The target is a LuxR family regulatory protein from Clostridia.

Target sequence: MTRTEVLRKIKEKQREVAIQVAQEALKELGIEPGKLSVDETSSNVRRDVSDYEIGLLYFLGYSTYRIASRLGLSAAGVKYRLEKMGIYEYANDLTMYINGNTVE

Starting minibinder: SIEVVLELLSKIASPRYVEVAKDVVSKEEVEKVEKLYKKKDNMTEEDIFELKKVMHRILLKAFVYIQQNQ

All structures and outcomes here are predictions from modeling the interface, not measurements.

The first step, K11A in the binder's helix 1, was predicted to be harmless. Lysine had rested against target Y97 and alanine still reached that ring, suggesting that the long charged chain added little. Binder E7 gained packing on Y97, while binder Y37 lost its hydrogen bond to it. The starting sequence remained the working design.

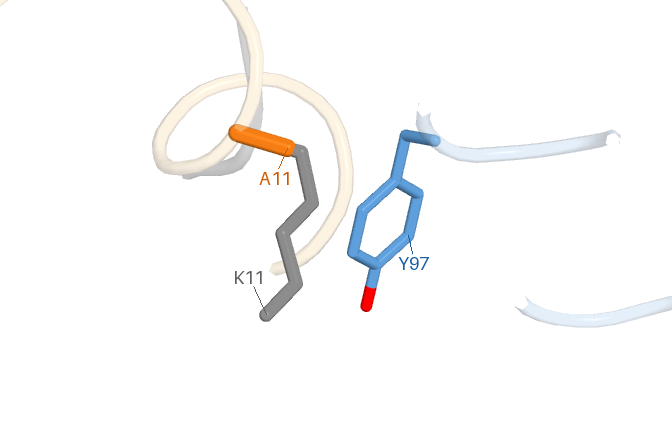
K11A beside target Y97, with the old side chain in gray, the new one in orange and the target in blue. Throughout, dashed lines are the polar contacts of just the one model drawn; the description keeps to bonds found in a majority of the models.

K53W, in helix 4, left predicted binding about the same and was not kept. Tryptophan retained the lysine's contacts with target V17 and V21 and extended to Q14 and A18. However, binder F49 lost target Q14 and binder K52 lost target T95, so the extra coverage may have come at the neighbors' expense.

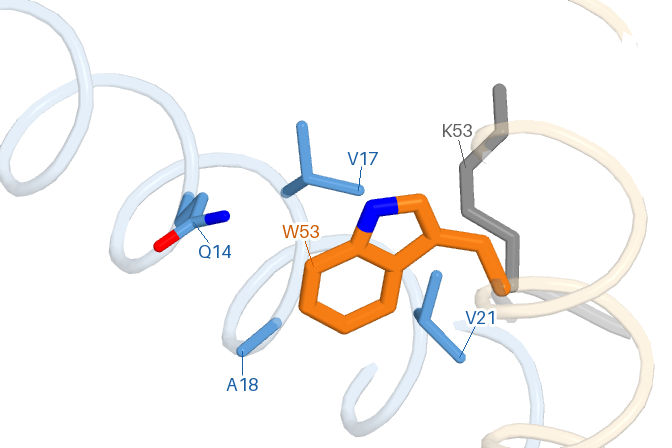
K53W with target Q14, V17, A18 and V21.

Next door, K52L had a neutral predicted effect and was also set aside. Leucine still lay against target L94 but gave up the lysine's packing and hydrogen bond with T95. A new salt bridge between binder E45 and target K9 may have helped offset that loss.

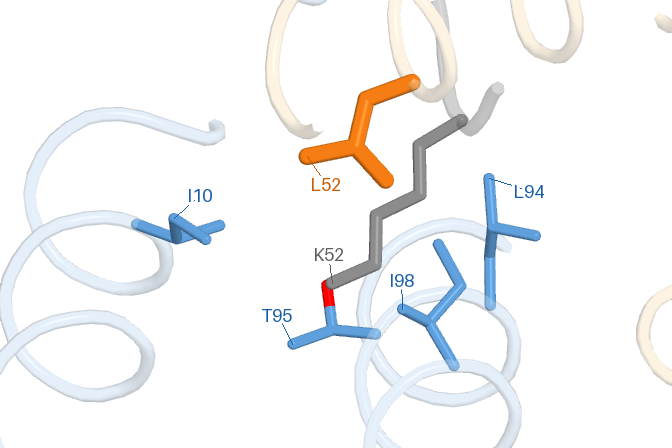
K52L with target I10, L94, T95 and I98.

The helix 4 pair F49V/L51F was predicted to destabilize the complex. Binder F49 had covered target Q14 and V17, whereas the shorter valine only grazed Q14. At binder position 51, phenylalanine kept target I98 and added L94. Lost coverage at 49 is a plausible cause, but neither mutation was tried alone.

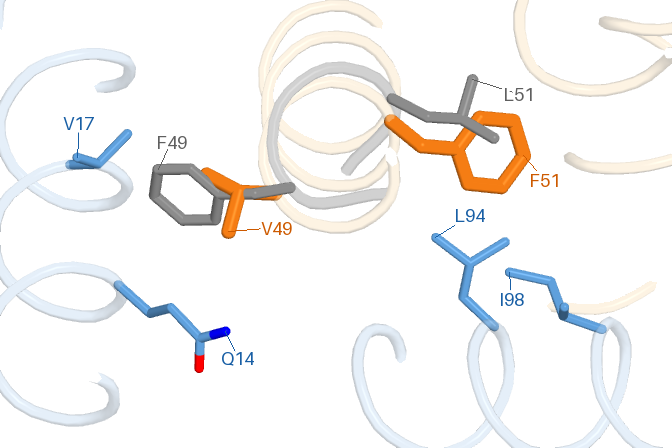
F49V/L51F with target Q14, V17, L94 and I98.

R57M, further along helix 4, was predicted to be harmless but offered no gain to carry forward. Arginine had touched target A25 and formed a salt bridge with E28, while methionine lay against E24 and A25. The charge pair therefore seemed replaceable, at least by a long nonpolar side chain.

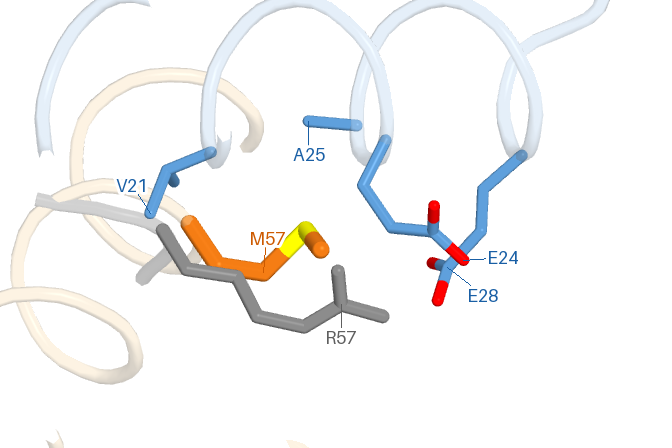
R57M with target V21, E24, A25 and E28.

With F49I/L59A, the binder was predicted to bind far more weakly. In the working design, F49 met target Q14 and V17, and L59 sat against target F59, I87 and Y90. The mutant could not be placed reliably, so there were no new contacts to interpret. Shrinking both hydrophobic side chains may have left helix 4 poorly anchored.

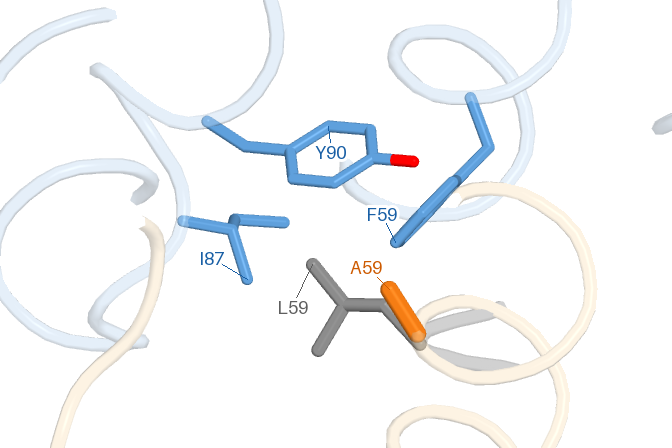
The L59A mutation of this pair, with target F59, I87 and Y90.

The predicted effect of Q67R, near the end of helix 4, was negative. Glutamine had leaned on target Y52, and arginine kept that contact while adding M85. The contacts alone did not explain the decline, though a positive charge may be unwelcome there.

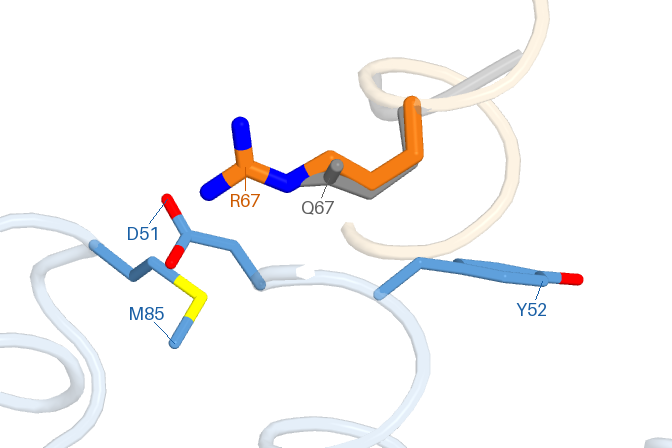
Q67R with target D51, Y52 and M85.

I48D, early in helix 4, made little difference to predicted binding and was not adopted. Isoleucine had contacted target I98, but aspartate found no lasting partner and the binder shifted. Binder E7, L8 and K11 lost contacts with target Y97, while binder V64 and Q68 gained packing on target Y52. One end of the interface apparently compensated for the other.

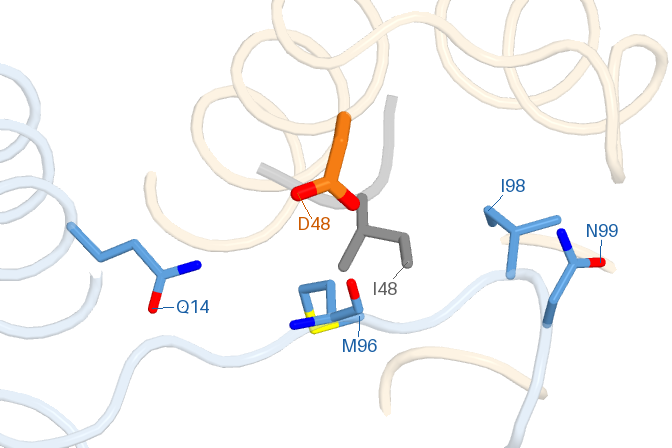
I48D with target Q14, M96, I98 and N99.

On its own, L59A was predicted to be harmful. Alanine still touched target F59 and Y90 but no longer reached I87, and binder Q68 lost its hydrogen bond to target Y52. Leucine's bulk probably filled this hydrophobic patch better. The penalty was smaller than for F49I/L59A, suggesting that F49I had added to the damage in that pair.

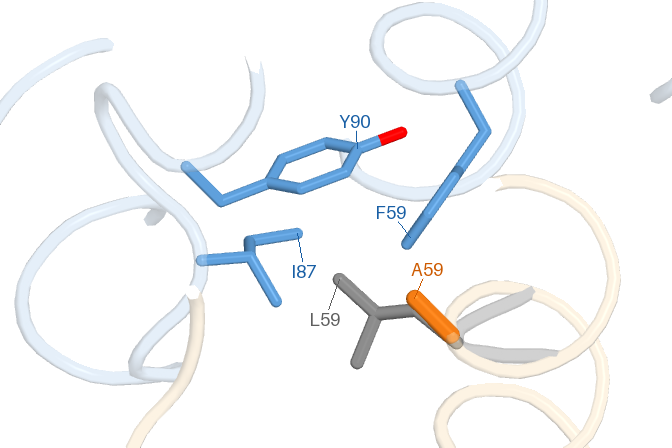
L59A with target F59, I87 and Y90.

Y17F/K53W was predicted to bind more weakly. Binder Y17, in helix 2, had hydrogen bonded to the backbone of target M85 and nestled against M85, G86 and I87. Phenylalanine, which lacks the hydroxyl, kept only I87. The tryptophan reached the same target residues as in the neutral K53W step, which pointed to Y17F as the likely cause.

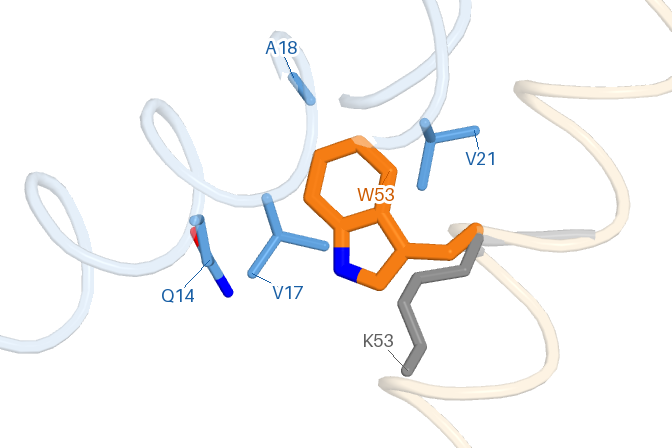
The K53W mutation of this pair, with target Q14, V17, A18 and V21.

I12T/A13K, in the loop after helix 1, was predicted to stabilize the complex and became the working design. Threonine gave up the isoleucine's packing on target Y90, D93 and L94 and only brushed G86. In contrast, lysine formed a salt bridge with target D93, where alanine had merely skimmed G86. Binder L8 also gained contact with target L94. The charge pair and repacking may have outweighed the losses, but neither mutation could be credited separately.

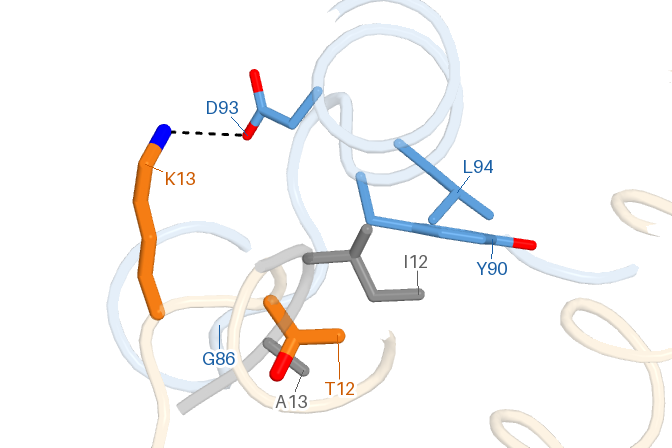
I12T/A13K with target G86, Y90, D93 and L94.

Against this new working design, Q67M was predicted to be neutral and was left out. Like arginine earlier, methionine kept target Y52 and added M85. Reaching M85 thus seemed to bring little, and arginine's penalty may have come from its charged tip, although the two were tried in different backgrounds.

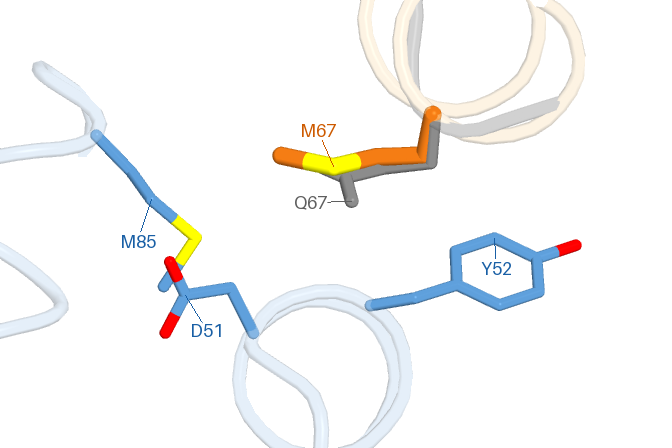
Q67M with target D51, Y52 and M85.

D41N, in the loop before helix 4, was predicted to be helpful and was carried forward. Neither aspartate nor asparagine had a persistent contact with the target, though a backbone hydrogen bond appeared between binder L8 and target Y90. Removing the negative charge may have acted indirectly, since nothing at the site itself explained the gain.

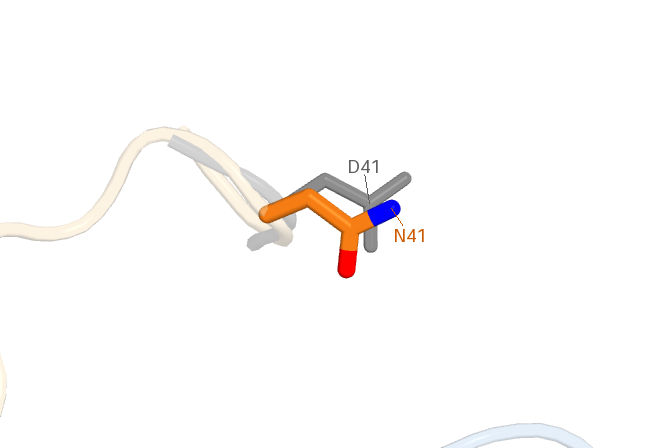
D41N, with no target residue close enough to be drawn.

Y17W had a strongly negative predicted effect. Tryptophan kept target I87 but lost the tyrosine's packing and hydrogen bond with M85, and binder L8 and T12 lost contacts with target Y90. The larger ring probably could not place a hydrogen bond donor where the tyrosine hydroxyl had been.

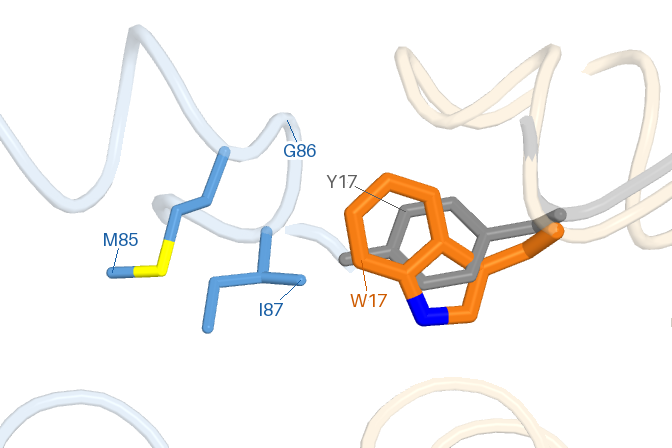
Y17W with target M85, G86 and I87.

At the same position, Y17E was predicted to destabilize the complex severely. Glutamate made only glancing contact with target M85 and I87, and the hydrogen bond to the M85 backbone disappeared. A charged carboxylate offers neither a ring nor a donor. Taken together, the substitutions at binder position 17 suggested that the site needed both, in tyrosine's geometry.

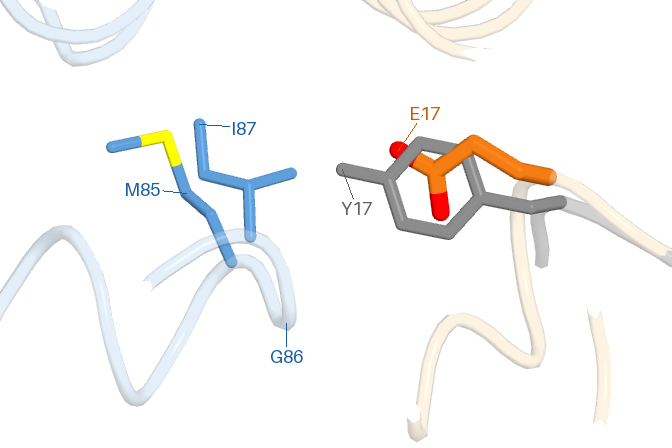
Y17E with target M85, G86 and I87.

E7W/H56F was predicted to be harmful. In helix 1, glutamate had packed against and hydrogen bonded to target Y97, whereas tryptophan lay against N101 instead. In helix 4, phenylalanine preserved the histidine's packing on target A18, V21 and F59 but could not make its hydrogen bonds to the A18 and F59 backbone. Both mutations removed polar interactions, and either could have been responsible.

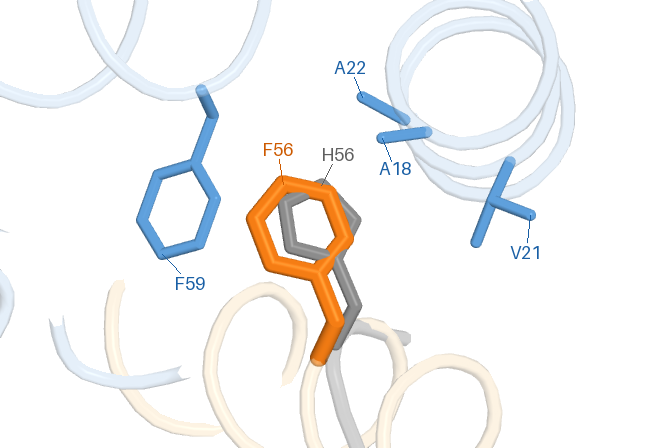
The H56F mutation of this pair, with target A18, V21, A22 and F59.

With Q68E, at the end of helix 4, the binder was predicted to bind more tightly, and the mutation joined the working design. Glutamate kept the hydrogen bond to target Y52 and also packed against that residue, as did binder V64. A carboxylate is a good acceptor for a tyrosine hydroxyl, which may have seated this end of the helix more snugly.

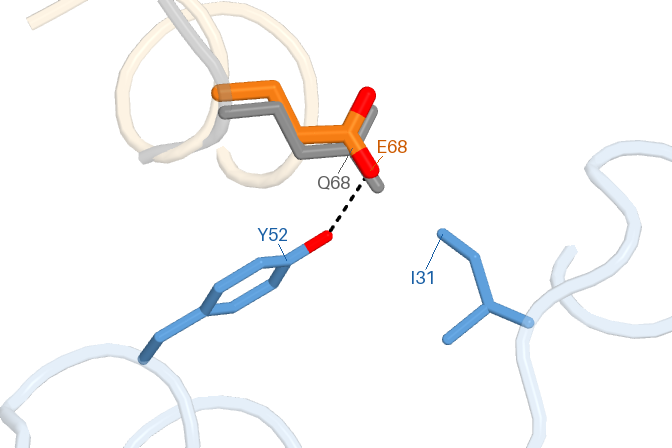
Q68E with target I31 and Y52.

L8I, in helix 1, was predicted to be very harmful. Leucine had contacted target L94 and Y97 and made a backbone hydrogen bond with Y90. Isoleucine kept only Y97, and binder L59 lost target I87. The two side chains are the same size, so branching closer to the backbone probably spoiled the fit.

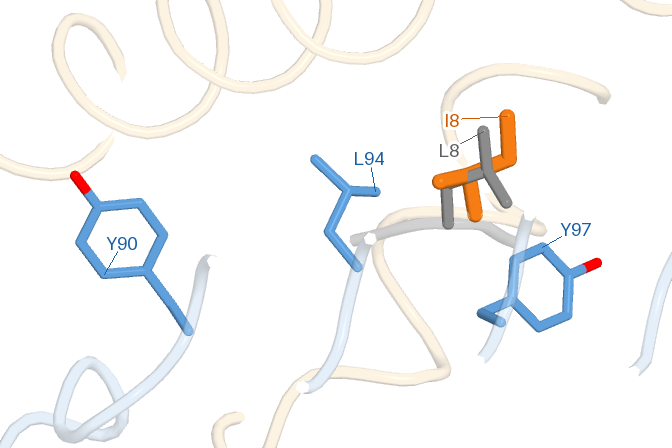
L8I with target Y90, L94 and Y97.

The best design overall carried I12T/A13K/D41N/Q68E. It had a confidently modeled interface and was predicted to bind far more tightly than the starting minibinder.

Final sequence: SIEVVLELLSKTKSPRYVEVAKDVVSKEEVEKVEKLYKKKNNMTEEDIFELKKVMHRILLKAFVYIQENQ

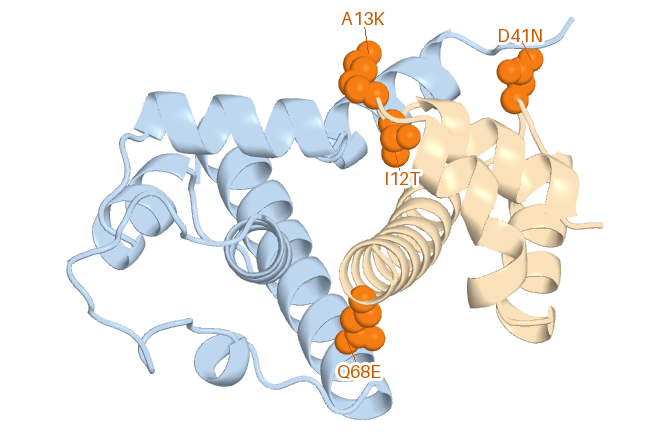
The final complex, with the target in pale blue, the binder in pale orange and the side chains of I12T/A13K/D41N/Q68E as orange spheres.

For this target, the predictions favored a binder that laid helix 4 along a largely hydrophobic surface. Binder L59, L60 and F63 gathered around target F59, with binder H56 adding a hydrogen bond to the target backbone. Of these, only position 59 was changed alone, and it favored leucine over alanine. Keeping binder F49, H56 and E7 looked prudent, though that evidence came from paired mutations.

Beside that helix, the predictions favored exact shapes: tyrosine at binder position 17 to reach the backbone of target M85, and leucine at position 8 against target Y90, L94 and Y97. The predicted gains came from polar residues around the edges, namely the binder's T12/K13 pair near target G86, Y90 and D93, its E68 against target Y52, and its N41 away from the interface. Binder positions 11, 48, 52, 53 and 57 each tolerated the substitution tried, without benefit. The changes the predictions argued against were replacing binder Y17, putting beta-branched isoleucine at 8, shrinking L59 and placing arginine at 67.